Scientist: The target is the UPF0033 domain-containing protein from Candidatus Marsarchaeota: MDFGYQLKLERILDVTGKFCPEPVLRVMQAMESLKKGDLLVVLADDPAAERDLVEWAKRKNYKVVSLEKTGRTIKVVIEKAQ

The starting nanobody, numbered sequentially like the target, is: QVQLVESGGGLVQAGGSLRLSCAASGFTFPIIFMRWYRQAPGKEREWVAAIDVDDGYPYYADSVKGRFTISRDNAKNTVYLQMNSLKPEDTAVYYCNVVVPVSSDDLNDYWGQGTQVTVSA

Here is the predicted structure of the unmutated complex.
Amino acid sequence: MDFGYQLKLERILDVTGKFCPEPVLRVMQAMESLKKGDLLVVLADDPAAERDLVEWAKRKNYKVVSLEKTGRTIKVVIEKAQ
Amino acid sequence: QVQLVESGGGLVQAGGSLRLSCAASGFTFPIIFMRWYRQAPGKEREWVAAIDVDDGYPYYADSVKGRFTISRDNAKNTVYLQMNSLKPEDTAVYYCNVVVPVSSDDLNDYWGQGTQVTVSA
């Protein structure tokens, strides 16, 4: 019986065109709507956003699942670990 | 009634220091970020510094890194901007700004009236 599965949600948040400290602020708000285990996919192009988001996730004990760069755009996947 | 009260502005010689403060009161939603902006005559308002209210982590614009320090009172809802090694280009009206959530997808921010900082050569 396929019952009791909890879907692991993935939310996409596009903060391209925004610069420090706005990307972190928007990620903080988006995380409030997520549950433990959910993923937030963040798209950003501020040069500072990579460091800011990774450092922020570490401080909040969230998990950075992946980080990819394509040109100026970064894609950071953060799991709400708690 | 929401209030933001900045203080600490003034006239100072280049190389000098000033400390700005901003006291926030009357908010019914939790403040999540406190920020400083500045606006010089004829220019657009620009972001200077911010602090995460939860853990006290600071953020700075490149133009002020190493010279300015943002901090928050442990009693909360008061933010400071310590400005060292001031330059004439730091001359501006400095505005306190606070950010509160208003829904799951929306934020609101509030502005103080500003405090003048003038740096003479």

Colleague: Every structure and effect here comes from computational prediction, not measurement.

Scientist: What does changing the binder's tyrosine 57 to glutamate do?

Colleague: Predicted binding suffers. Tyr57, in CDR2, rests against the target's Arg59. Glutamate could in principle pair with arginine, but the variant has no reliable pose, so the ring may matter more than charge.

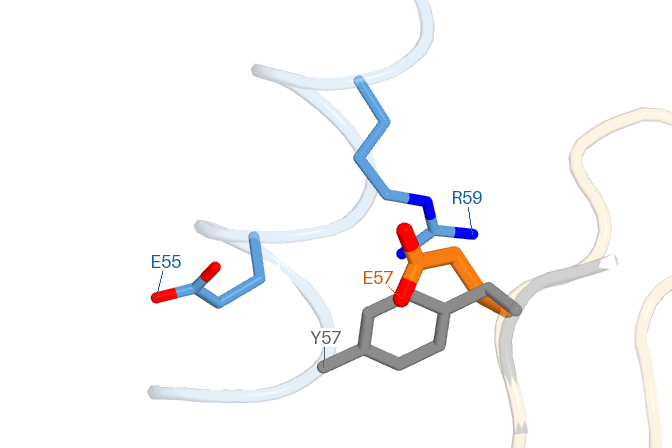
Tyrosine 57 to glutamate, overlaid on the earlier pose near target Glu55 and Arg59, with the old side chain gray, the new orange and target residues blue. The close-ups each come from a single predicted structure, whose polar contacts are dashed; a bond that most other predictions lack is treated as absent in the text.

Scientist: Does swapping both aspartate 55 and aspartate 105 to tyrosine make a better binder?

Colleague: No, a poorer one is predicted. Asp55 in CDR2 forms salt bridges with the target's Arg59 and Lys60, and Asp105 in CDR3 with its Arg11. Both charges go, and the pose becomes uncertain. Neither swap can be blamed individually.

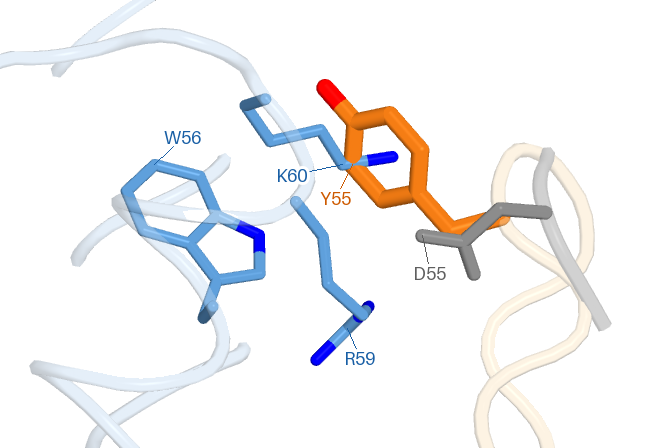
Aspartate 55 to tyrosine, overlaid on the earlier pose near target Trp56, Arg59 and Lys60.

Scientist: Is aspartate 54 to histidine, with aspartate 106 to asparagine, a help or a liability?

Colleague: A predicted liability. Asp54 in CDR2 pairs with the target's Lys60, while Asp106 in CDR3 has a backbone hydrogen bond to its Gln29. No dependable pose emerges. Losing the salt bridge could explain that, but the swaps come together.

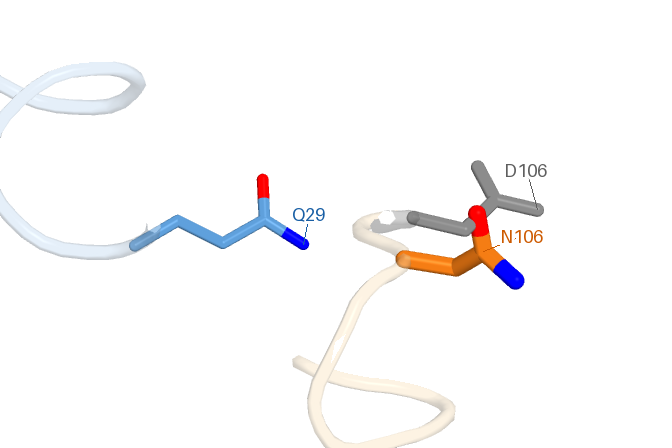
Aspartate 106 to asparagine, beside target Gln29.

Scientist: What about tyrosine 57 to glycine plus serine 104 to glutamate?

Colleague: Modelled binding weakens. Glycine leaves no side chain to lie against the target's Arg59, and Ser104 in CDR3 has a backbone hydrogen bond to its Gln29. The variant cannot be placed confidently, and the two effects are inseparable.

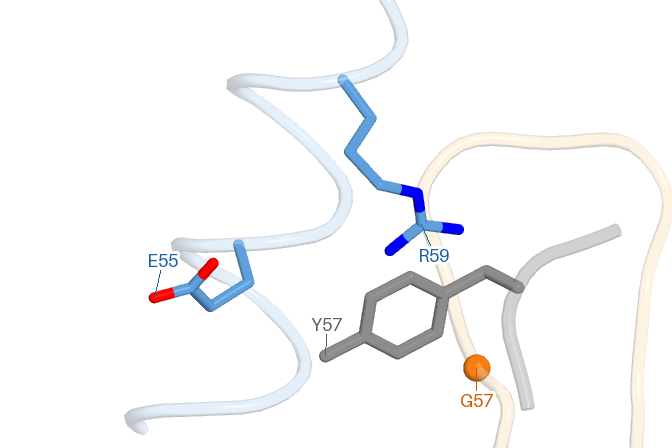
Tyrosine 57 to glycine, overlaid on the earlier pose near target Glu55 and Arg59.

Scientist: Do aspartate 55 to glutamate and valine 99 to serine beat the best design so far?

Colleague: No, predicted binding is poorer. Glutamate keeps the charge facing the target's Arg59 and Lys60 but lengthens the side chain. Serine puts a small polar group where CDR3's Val99 meets the target's hydrophobic Leu25. Either might account for the uncertain pose.

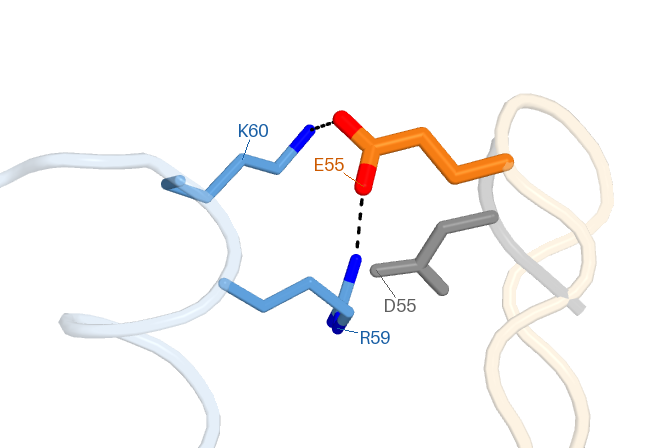
Aspartate 55 to glutamate, beside target Arg59 and Lys60.

Scientist: Does tyrosine 57 to asparagine help or hurt?

Colleague: It hurts predicted binding and leaves no trustworthy pose. A short amide probably cannot replace the broad face that tyrosine offers the target's Arg59.

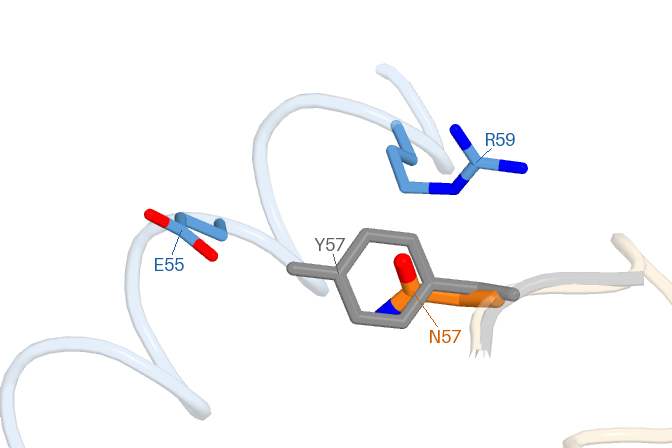
Tyrosine 57 to asparagine, beside target Glu55 and Arg59.

Scientist: How does aspartate 105 to asparagine affect binding?

Colleague: Predicted binding is essentially unaltered, so the starting design stays. The salt bridge to the target's Arg11 disappears, and Asn105 only grazes Arg11 and Gln29. That bridge seems dispensable.

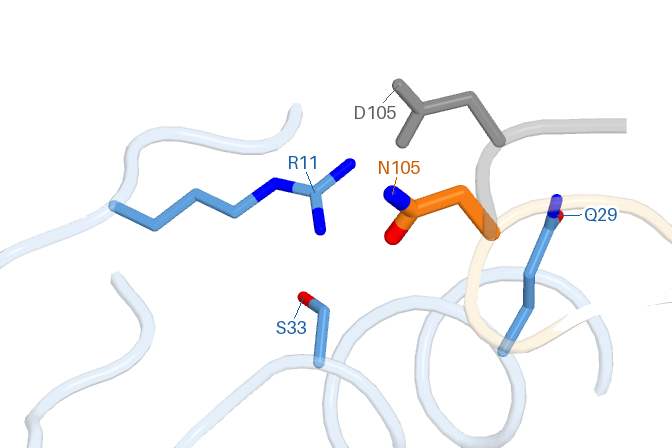
Aspartate 105 to asparagine, beside target Arg11, Gln29 and Ser33.

Scientist: Is the tyrosine 57 to alanine version a better binder?

Colleague: No, it is predicted to be poorer, with no settled pose. A methyl group presumably covers too little of the target's Arg59.

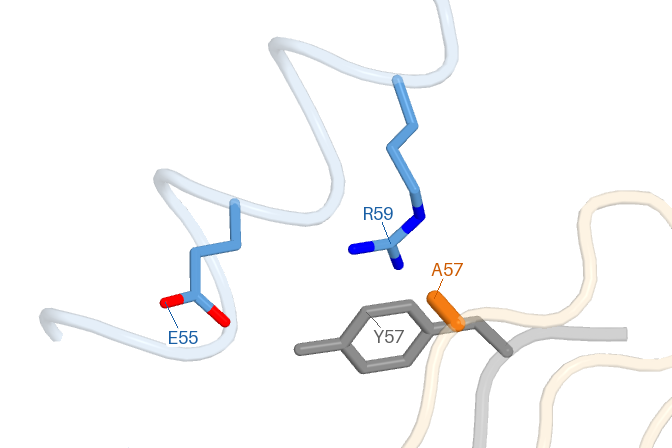
Tyrosine 57 to alanine, beside target Glu55 and Arg59.

Scientist: Is aspartate 106 to tryptophan a gain or a liability?

Colleague: Neither; it is predicted to be neutral and isn't kept. Trp106 merely brushes the target's Gln29, and the backbone hydrogen bonds from binder positions 104 and 106 to Gln29 vanish. Apparently neither bond is essential.

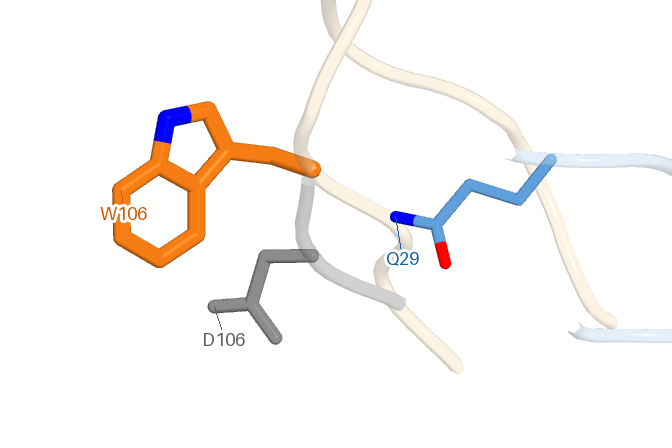
Aspartate 106 to tryptophan, beside target Gln29.

Scientist: What is the effect of tyrosine 57 to arginine?

Colleague: Computed binding suffers, and the placement is unreliable. Arginine could be repelled by the target's Arg59, but acidic and neutral replacements also fare worse, so the missing ring is the likelier common cause.

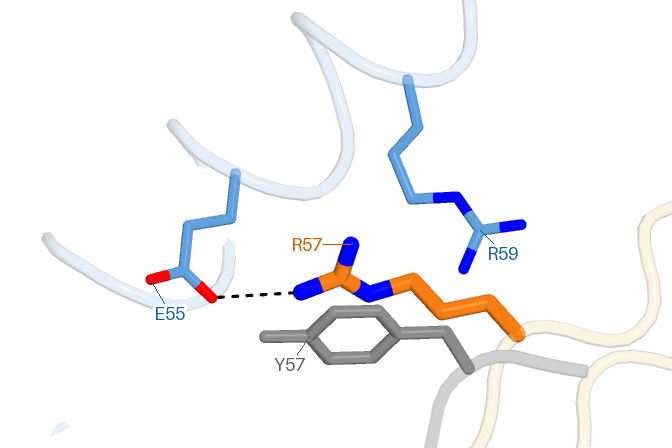
Tyrosine 57 to arginine, beside target Glu55 and Arg59.

Scientist: Does tyrosine 59 to glutamate give a better binder?

Colleague: No, a poorer one in the prediction, without a credible pose. The binder's Tyr59, in CDR2, lies against the target's Cys20, Pro21, Val24 and Asp52. An acid probably suits neither that largely nonpolar patch nor the neighbouring negative charge.

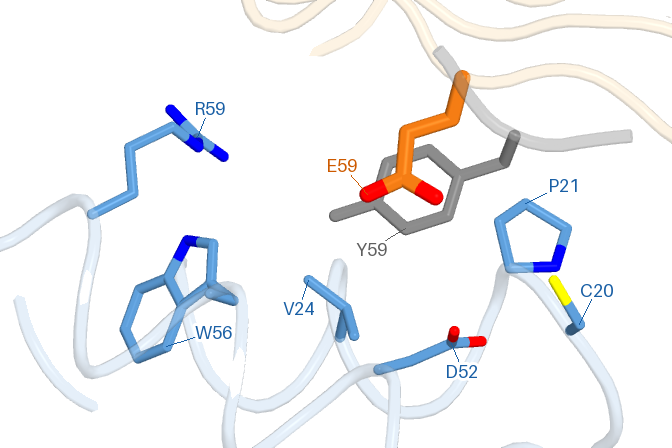
Tyrosine 59 to glutamate, beside target Cys20, Pro21, Val24, Asp52, Trp56 and Arg59.

Scientist: Does the binder's aspartate 52 to glutamate improve binding or cost it?

Colleague: It improves predicted binding, giving a new best design so far. This CDR2 residue keeps its salt bridges to the target's Arg59 and Lys60 and now also contacts Met28. The extra methylene seems to add packing without sacrificing charge pairing.

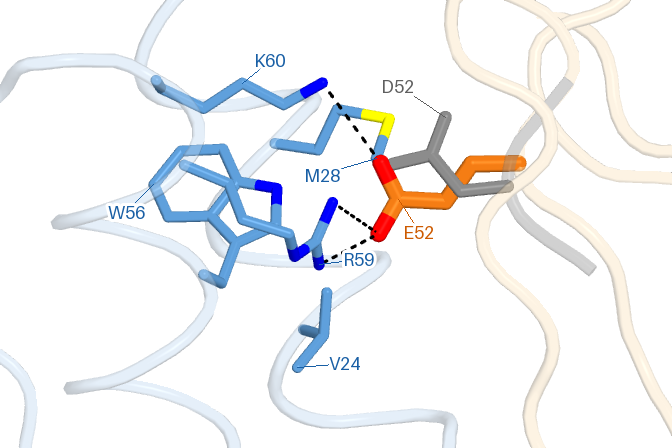
Aspartate 52 to glutamate, beside target Val24, Met28, Trp56, Arg59 and Lys60.

Scientist: With Glu52 in place, what does serine 104 to asparagine do?

Colleague: Predicted binding stays about the same, so serine remains. In this design Ser104 only skims the target's Arg11, Gln29 and Ser33, and asparagine skims just Gln29. Little contact is at stake.

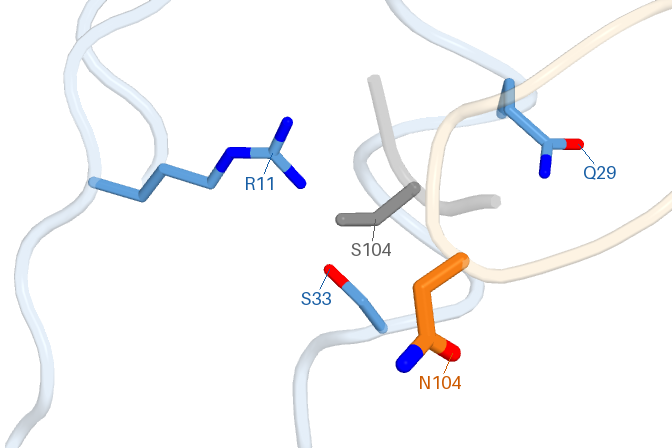
Serine 104 to asparagine, beside target Arg11, Gln29 and Ser33.

Scientist: Does proline 101 to leucine outdo the best design so far?

Colleague: Yes, it is the better predicted binder and carries forward. Pro101 in CDR3 hardly reaches the target's Gln29, whereas leucine settles against Gln29 and Glu32. The binder's Ser104 gains contact with target Glu32 and Ser33, and its Phe33 with target Val24. Meanwhile, Ser103 loses its backbone hydrogen bond to Gln29, and Asp105 its salt bridge to Arg11. Closer packing on this helix appears to outweigh those losses.

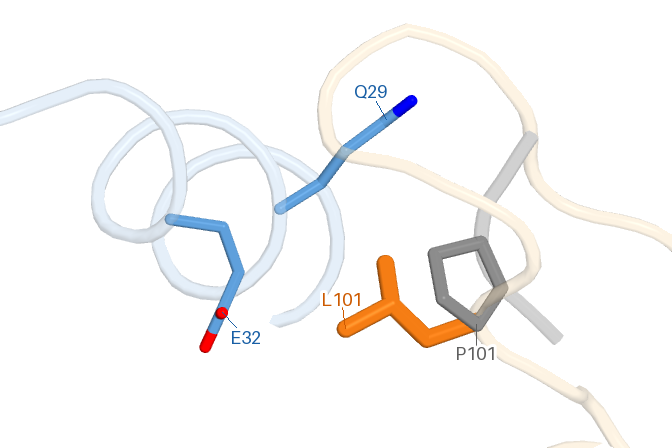
Proline 101 to leucine, beside target Gln29 and Glu32.

Scientist: Is phenylalanine 33 to methionine, with aspartate 105 to glutamate, a help or a liability?

Colleague: The pair improves predicted binding, and both swaps stay. Phe33 in CDR1 contacts the target's Pro21, Val24, Leu25 and Met28; methionine keeps only Pro21 and Leu25. Binder position 105 grazes target Arg11 and Gln29 either way, and the binder's Tyr59 loses contact with Pro21. The contacts don't explain the gain, and neither swap alone can be credited.

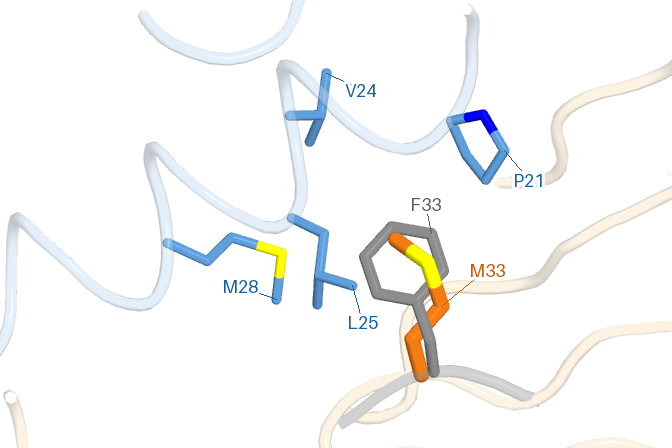
Phenylalanine 33 to methionine, beside target Pro21, Val24, Leu25 and Met28.

Scientist: On that design, how does tyrosine 57 to glutamine affect binding?

Colleague: Predicted binding suffers greatly, so tyrosine stays. Glutamine still lies against the target's Arg59 and even adds a hydrogen bond, so the contacts alone don't explain the drop. Aromatic stacking on arginine may be what every replacement lacks.

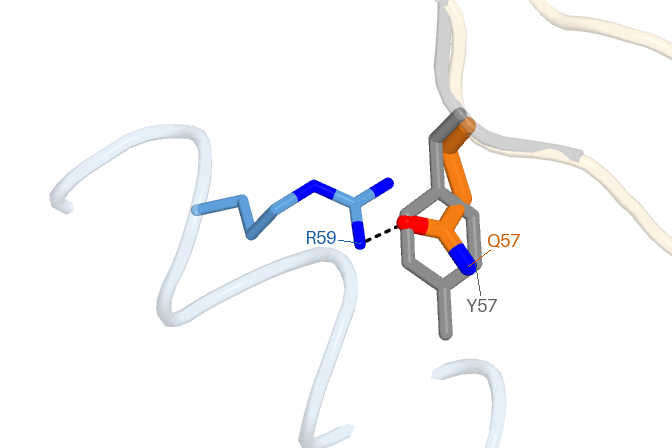
Tyrosine 57 to glutamine, beside target Arg59.

Scientist: Which design is best overall?

Colleague: The one combining aspartate 52 to glutamate, proline 101 to leucine, phenylalanine 33 to methionine and aspartate 105 to glutamate. It is predicted to bind far better than the start, with a confidently modelled interface: QVQLVESGGGLVQAGGSLRLSCAASGFTFPIIMMRWYRQAPGKEREWVAAIEVDDGYPYYADSVKGRFTISRDNAKNTVYLQMNSLKPEDTAVYYCNVVVLVSSEDLNDYWGQGTQVTVSA

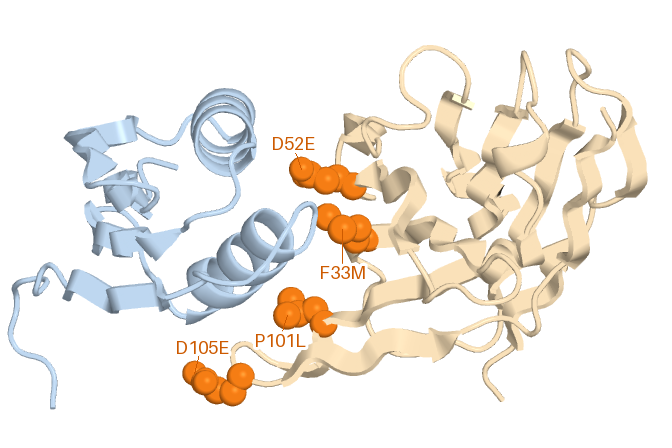
The final complex, with the target pale blue, the binder pale orange and side chains that differ from the start as orange spheres.

Scientist: So what does this target want from a binder?

Colleague: The predictions favor acids at binder positions 52, 54 and 55 facing the target's Arg59 and Lys60, with glutamate at 52 also reaching Met28. They favor tyrosine at 57 against the target's Arg59, and at 59 against its Cys20, Val24 and Asp52.

The binder's nonpolar Ile32, Met33, Trp47, Ala50, Val99 and Leu107 cover the target's Cys20, Pro21, Leu25 and Met28, while binder Arg35 pairs with target Glu22, though none of these is varied alone. Leucine is favored over proline at 101, against the target's Gln29 and Glu32. Binder positions 104 to 106 tolerate the single swaps tried.

The predictions argue against replacing Tyr57 with small, polar or charged residues, or putting an acid at binder position 59. Changing Asp54, Asp55 or Val99 also looks risky, though that evidence comes only from paired swaps.